Student: The target is an aspartyl protease family protein from Bacteroidota, possibly a single domain of it: MNIKLKIQKIPPGGSHIFVKGKIGGKKVTYLIDTGASKSVIDKTYVEKHFSELHVVESKHSTTGLGATYDKSSFITIPNIQIGDFIIPKKEFGLLDLSMINTAYQQAGLDPIIVIIGGDILLKYKGIIDYKNKLIKLYSK

The starting design is a nanobody: QVQLVESGGGLVRTGGSLRLSCAASGSTSILKLHKWYRQAPGLQREWIATIDFANAKEYASSVEGRFTGSRENEETVYLYLNNLEPEDTAVYYCEVYIILRGESYWGQGTQVTVSS

Computed backbone of the complex, before any changes:
């Protein structure tokens, strides 16, 4: 499925890639970040719109001798639409996106609710087409 | 893994100028903050500037008007030190904060020495 992208130049030198969609029937903006391994959803948005859903906390793996432990929170959100492409349910990491959205707002850009990472892009065989300003997603 | 290299320090006379560079490699995240700090002998490390991923800039009052940050690209930032005074003598550090990981990476520091 072909989904329209917004490619936003942020001088000097970067571009950020946005796509529109729906979560729970509400219009939202997604950021595409190929450098993110796990897709994340805004913690404040979840607290406001999905307060009834179960948040799962995870223990992190140990890294080498004398390892450091991090805590992460996860939530499974139903009925995710990226453009018109439907994901029936997806587990997201919870993250407070307020710092990111403050920076976007100061730059005159819309706030983001989800960051789409490599987990979604790999699973749905994502193709980012800069020429036609599309992301292509495929079921199976 | 993220690696930082600061450069551009040296010895200058009062009123002189320097350009510090912070080059970060090994991160593909587009949501990074670059922060500058300095530490004079016997003092605590002091925040002096932040350059965010959208190129907004913030400065400590002690350096505002004399120091200017700039971004070359997503990985490299500069700090221009103008009208330097002996009290600006310090080791200058760059921090890269990876927002999605909540993780900070630091360089080795670069010495700035201002002679009278």
């Amino acid at each position: 499925m072909n989904i329209k992208l917004k490619i936003q130049k942020i001088p000097p030198g970067g571009s950020h890639i946005f796509v529109k969609g729906k979560i729970g029937g509400k219009k939202v903006t997604y950021l595409i970040d190929t450098g993110a391994s796990k897709s994340v959803i805004d913690k404040t948005y979840v607290e406001k719109h999905f307060s009834e859903l179960h948040v799962v906390e995870s223990k992190h793996s140990t890294t080498g001798l004398g390892a450091t432990y991090d805590k992460s929170s996860f939530i499974t959100i139903p009925n995710i639409q990226i453009g018109d492409f439907i994901i029936p349910k997806k587990e997201f990491g919870l993250l407070d996106l307020s710092m990111i959205n403050t920076a976007y707002q100061q730059a005159g850009l819309d706030p983001i609710i989800v960051i789409i990472g490599g987990d979604i892009l790999l699973k749905y065989k994502g193709i980012i087409d800069y020429k036609n300003k599309l992301i292509k997603l495929y079921s199976k | 893994q993220v690696q930082l290299v600061e450069s551009g320090g040296g010895l200058v006379r009062t009123g002189g100028s320097l350009r510090l560079s912070c080059a970060a490699s090994g991160s593909t995240s587009i949501l990074k903050l670059h922060k500058w700090y300095r530490q004079a002998p016997g003092l605590q490390r002091e925040w002096i500037a932040t350059i965010d991923f959208a190129n907004a800039k913030e400065y400590a009052s002690s350096v505002e008007g004399r120091f200017t940050g700039s971004r070359e690209n997503e990985e490299t930032v500069y700090l221009y030190l103008n009208n330097l005074e002996p009290e600006d003598t310090a080791v200058y550090y760059c921090e890269v904060y990876i927002i999605l990981r909540g993780e900070s990476y630091w360089g080795q520091g670069t010495q700035v020495t201002v002679s009278s």

How does it sit?

Tutor: All structures and binding outcomes here are computed predictions, not measurements. Numbering runs sequentially along each chain, without an antibody scheme.

In CDR1, Ile30 lies against target His16, Leu31 and Asp33. In CDR2, Phe53 meets target His16 and the helical residues Ile100, Ala103 and Tyr104. CDR3 covers target Met99, Ile100 and Ile115. Each candidate is compared with the baseline, the best design so far.

Student: The binder's Leu31 rests on the target's Leu31 and Ile100. What does L31A do?

Tutor: The predicted effect is strongly negative, and no reliable pose emerges. Alanine probably leaves a gap in that hydrophobic patch.

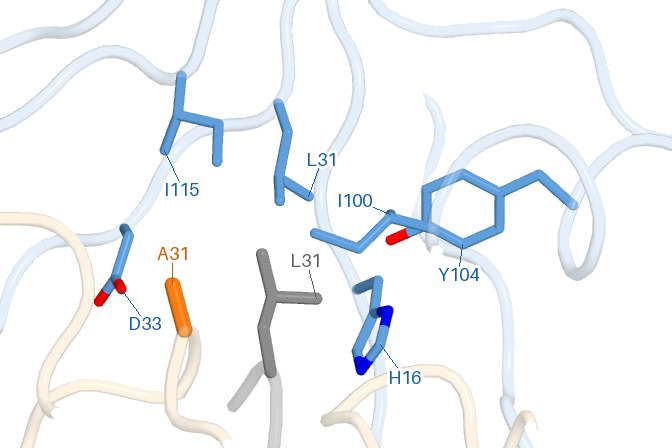
L31A near target Leu31 and Ile100, with the old side chain gray, the new one orange and target residues blue. In every panel, a dashed line is a polar contact in that particular model; the text counts only contacts that most of the models share.

Student: In CDR2, Asn55 hydrogen-bonds to the backbone of target Pro11. What about N55M?

Tutor: It is inferior by the score. Methionine lies against target Pro11 and Pro12, but that packing apparently cannot repay the lost hydrogen bond.

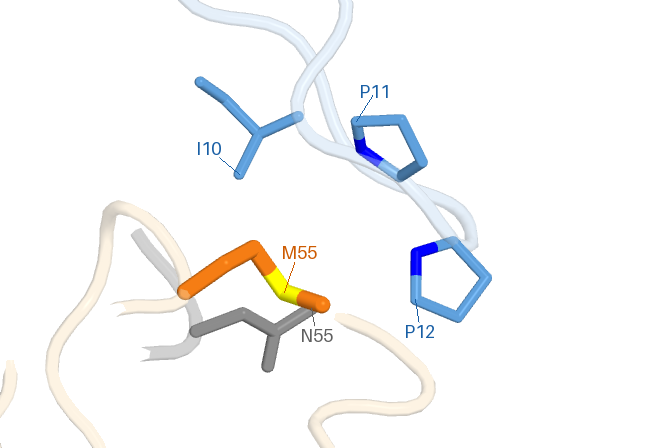
N55M beside target Ile10, Pro11 and Pro12.

Student: L31V/D52V/A54L shortens binder Leu31 and changes two CDR2 residues: Asp52, which grazes target Ala103, and Ala54, which grazes target Ile10, Ala103 and Ala107.

Tutor: This candidate is inferior. The pose shifts: Val31 meets target Ile100 and Ile115, Val52 makes little contact, and Leu54 reaches target Ile10, Tyr104 and Ala107. Binder Ser29 gains a hydrogen bond while Asn55 loses one. No single replacement can be blamed.

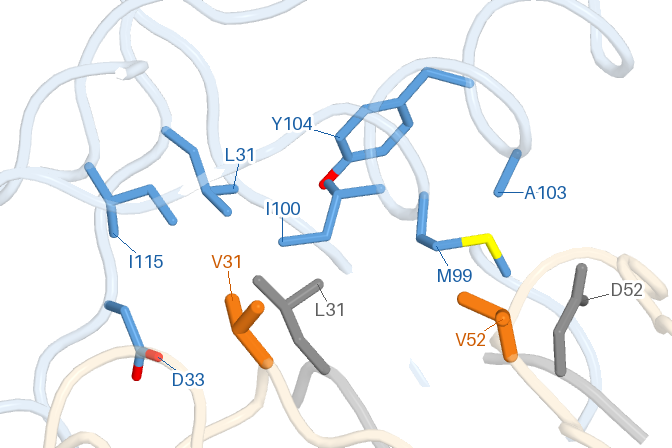
L31V/D52V near target Ile100, Ala103 and Ile115.

Student: And L31V alone, against target Leu31 and Ile100?

Tutor: By the score it is far inferior, with no dependable pose. Valine is hydrophobic too, so leucine's reach and shape seem to matter.

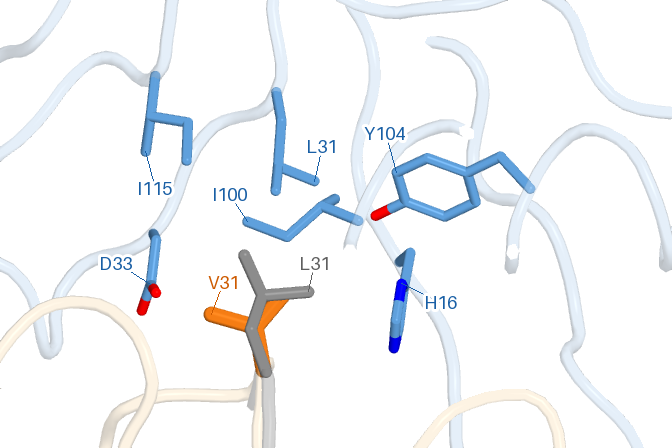
L31V near target Leu31, Ile100 and Ile115.

Student: Thr28 in CDR1 brushes target Asp33 and Gly35. How does T28Y fare?

Tutor: The predicted effect is about neutral. Tyrosine only brushes the same residues, so its ring seems to add little.

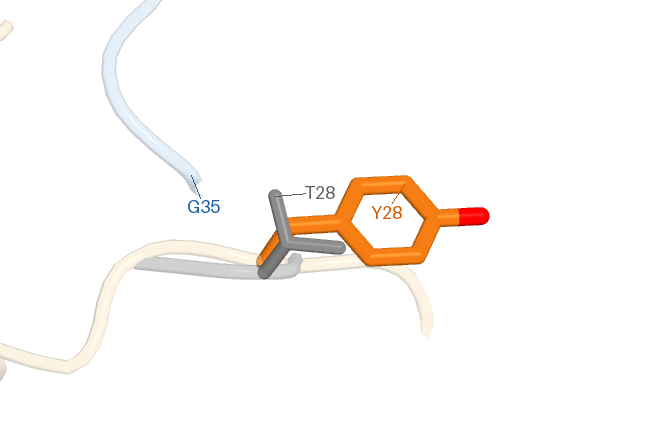
T28Y beside target Gly35.

Student: What about A54L alone, where alanine grazes target Ile10, Ala103 and Ala107?

Tutor: It is superior by the score and becomes the baseline. Leucine settles against target Ile10, Ala103 and Tyr104, probably filling hydrophobic space that alanine leaves open. Binder Ser29 gains a hydrogen bond to target Asp33, while framework Glu74 leaves target Gly14.

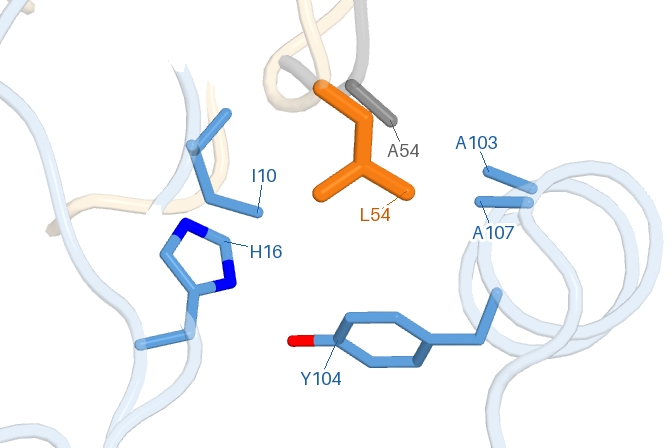
A54L among target Ile10, Ala103 and Tyr104.

Student: F53L/Y97M/L100I changes Phe53, on target His16 and the helical patch, plus CDR3's Tyr97 and Leu100, on target Met99 and Ile115 respectively.

Tutor: The predicted effect is negative. All three keep their partners, and binder Ile100 adds target Ala36 and Val40. However, binder Leu31 loses target Ile100, and binder Ile99 loses target Met99. The combination may loosen neighboring packing.

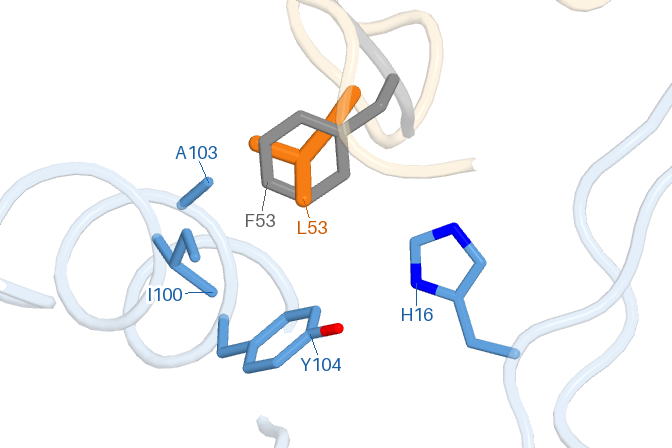
F53L against target His16, Ile100, Ala103 and Tyr104.

Student: Binder Asp52 only just reaches target Ala103. What happens with D52L?

Tutor: The result is far inferior. Leucine contacts Ala103 more fully, but binder Ser29 loses its hydrogen bond and Ile99 loses target Met99. Aspartate may support the loop's shape, though the contacts do not establish that.

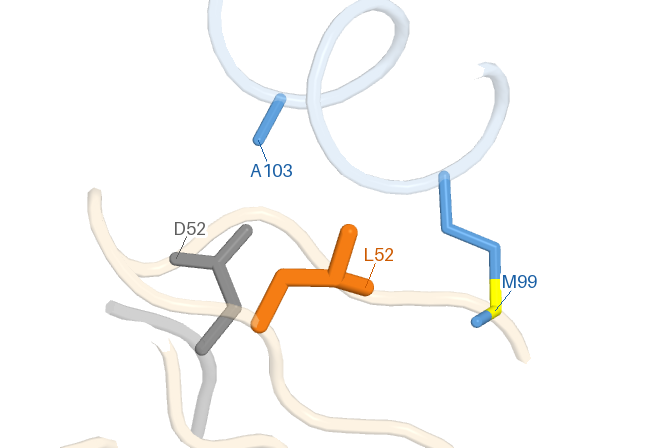
D52L near target Met99 and Ala103.

Student: His34 in CDR1 has no lasting contact with the target. What does H34F do?

Tutor: It leaves the score essentially level. Phenylalanine makes no stable contact either, which may explain why, although binder Ile30 picks up target Leu31.

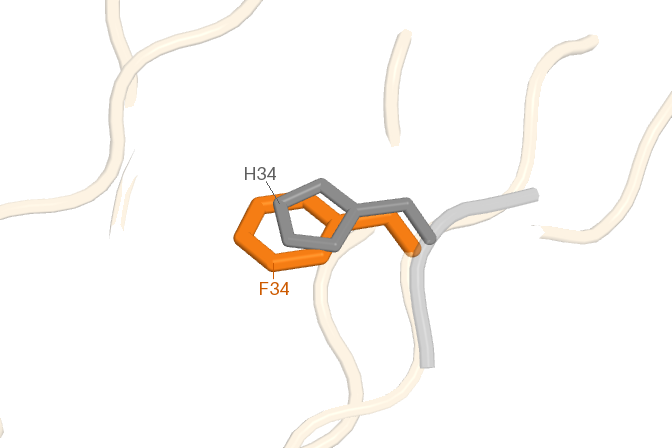
H34F, with no target residue close enough to draw.

Student: Ile99 in CDR3 sits on target Met99 and Ile100. How about I99S?

Tutor: That has a large negative predicted effect. Serine keeps only Ile100, and is probably too small and polar to cover this greasy surface.

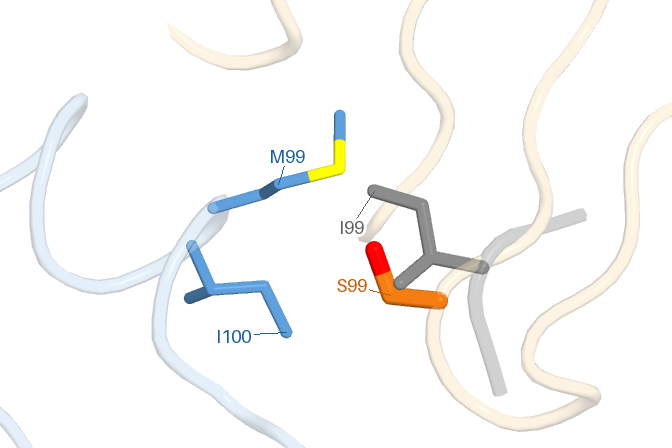
I99S beside target Met99 and Ile100.

Student: And L100V, where the binder's leucine touches target Ile115?

Tutor: It roughly ties with the baseline, which stays. Valine touches target Ala36 and Ile115, so a smaller aliphatic group seems sufficient. CDR1 gains contacts, including a hydrogen bond from Ile30's backbone to target Asp33, without evident benefit.

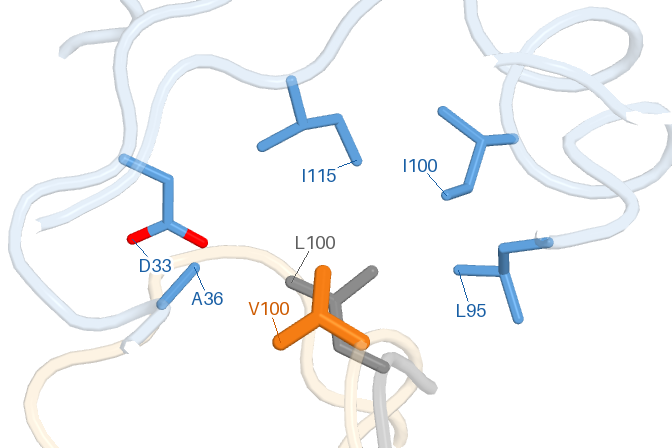
L100V near target Ala36 and Ile115.

Student: What if L100F puts a ring at that Ile115 contact?

Tutor: The candidate is inferior by the score. Phenylalanine meets target Ala36, Lys38 and Val40 instead, perhaps because it cannot fit where leucine does.

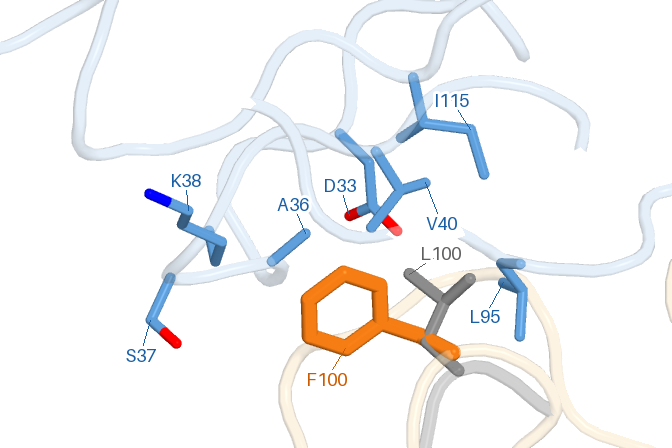
L100F near target Ala36, Lys38, Val40 and Ile115.

Student: Returning to binder Ile99, on target Met99 and Ile100, what does I99T give?

Tutor: A negative predicted effect, though milder than serine's. Threonine retains only Met99. It branches like isoleucine, but likely offers too little nonpolar surface to span both partners.

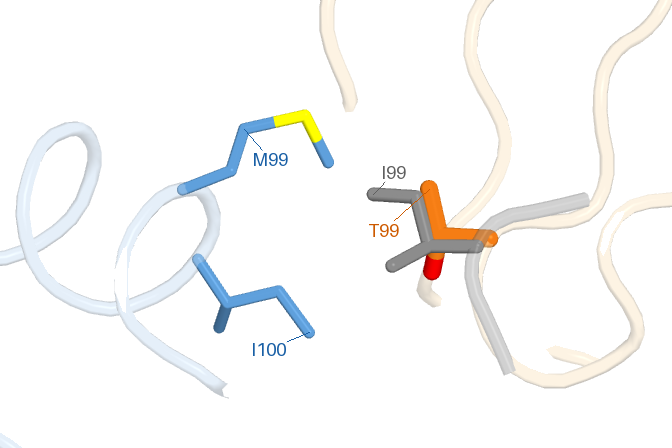
I99T beside target Met99 and Ile100.

Student: How does L100H do in place of the leucine on target Ile115?

Tutor: It comes out inferior. Histidine contacts target Ala36 and loses Ile115, although CDR1 gains some packing. As with phenylalanine, a flat ring seems poorly suited here.

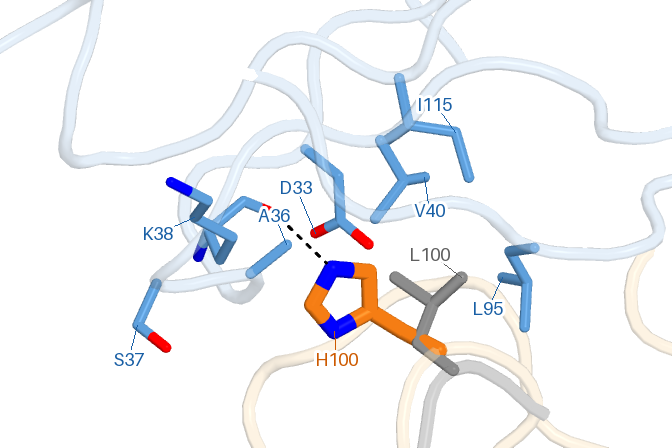
L100H near target Ala36 and Ile115.

Student: I30R/F53N/I99W replaces Ile30, now on target His16, Phe53, on His16 and the helical patch, and Ile99, on target Met99 and Ile100.

Tutor: The predicted effect is strongly negative, and the binder cannot be placed with confidence. Added charge, lost aromatic packing and extra bulk could each contribute.

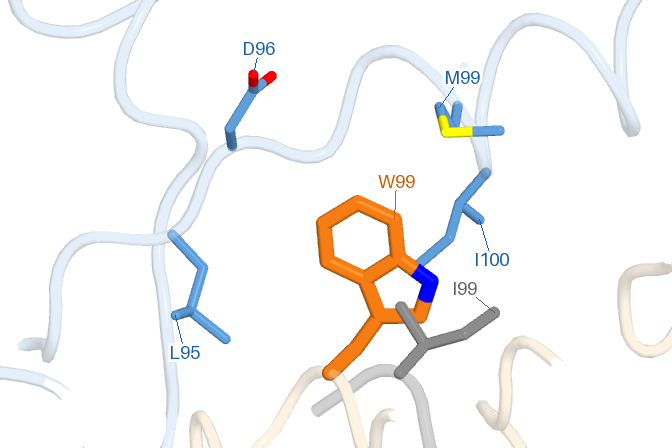
I99W near target Leu95, Met99 and Ile100.

Student: H34F/L100V/G102Q changes Leu100, on target Ile115, along with His34 and CDR3's Gly102, neither of which steadily touches the target.

Tutor: This is superior by the score, and all three replacements enter the baseline. Gln102 reaches target Leu95, Val100 meets target Ala36, and Phe34 still lacks a partner. Binder Ser29 gains target Gly35, while Ile30 gains target Leu31 and bonds to Asp33 through its own backbone. Since H34F and L100V are each neutral alone, the benefit may come from glutamine or from the combination.

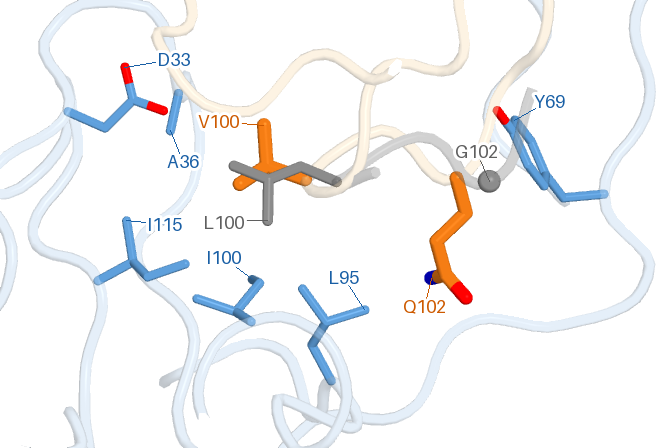
L100V/G102Q near target Ala36, Leu95 and Ile115.

Student: What about F53L/L54F/E103V? Binder Phe53 and Leu54 share target Ala103 and Tyr104, and touch Ile100 and Ile10 respectively. CDR3's Glu103 lies on target Tyr69.

Tutor: It is far inferior. Leu53 merely skims target Ile10 and His16, while Phe54 adds target Ala107 and Val103 keeps Tyr69. New backbone hydrogen bonds to target Gly66 and Thr68 do not compensate. Lost packing at binder position 53 is a plausible cause, but is not isolated.

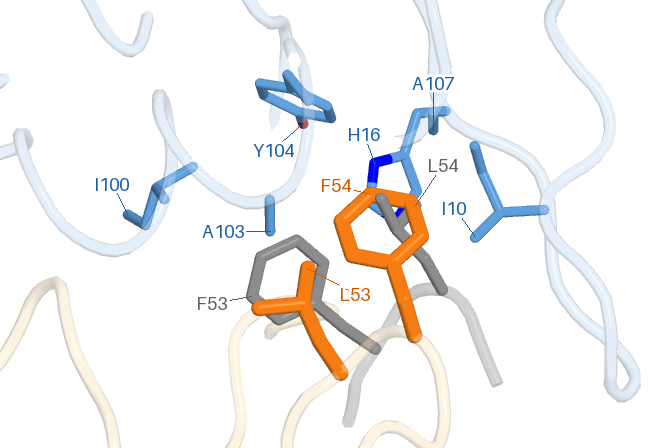
F53L/L54F among target Ile10, His16, Ala103 and Tyr104.

Student: Binder Ile30 contacts target His16, Leu31 and Asp33, with its backbone hydrogen-bonded to Asp33. What does I30P do?

Tutor: The predicted effect is positive, and it joins the baseline. Proline keeps His16 and Asp33 but gives up Leu31 and that bond. Binder Thr28 now hydrogen-bonds to target Thr34 and the backbone of Gly35, and framework Asn73 meets target Gly13. Proline's rigidity may hold CDR1 in a favorable shape.

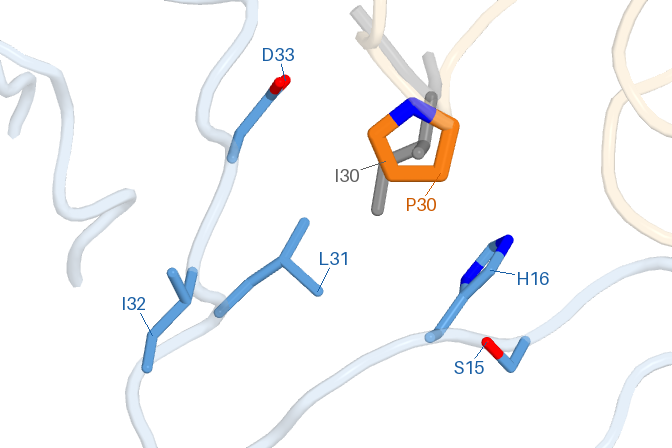
I30P near target His16, Leu31 and Asp33.

Student: Which design is best overall?

Tutor: The one carrying I30P/H34F/A54L/L100V/G102Q, which is far superior to the start by the score and has a confidently predicted interface: QVQLVESGGGLVRTGGSLRLSCAASGSTSPLKLFKWYRQAPGLQREWIATIDFLNAKEYASSVEGRFTGSRENEETVYLYLNNLEPEDTAVYYCEVYIIVRQESYWGQGTQVTVSS

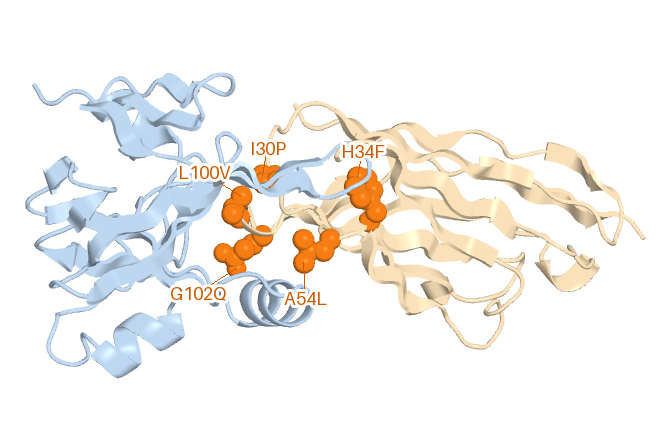
The final complex, with the target pale blue, the binder pale orange and side chains that differ from the start as orange spheres.

Student: So what does this target want from a binder?

Tutor: The predictions favor closely fitted hydrophobic side chains around the target's Met99, Ile100, Ala103 and Tyr104. On the binder, that means leucine at 31 and 54, isoleucine at 99, and probably phenylalanine at 53, though that position changes only in combinations. Position 100 suits leucine or valine near target Ala36 and Ile115, and Gln102 may help at target Leu95. In CDR1, they favor Pro30, with Thr28 and Ser29 hydrogen-bonding to the target stretch from Asp33 to Gly35.

They disfavor shortening binder Leu31, small polar residues at 99, rings at 100, and swapping Asp52 for leucine or Asn55 for methionine. Extra contacts alone do not ensure better predicted binding.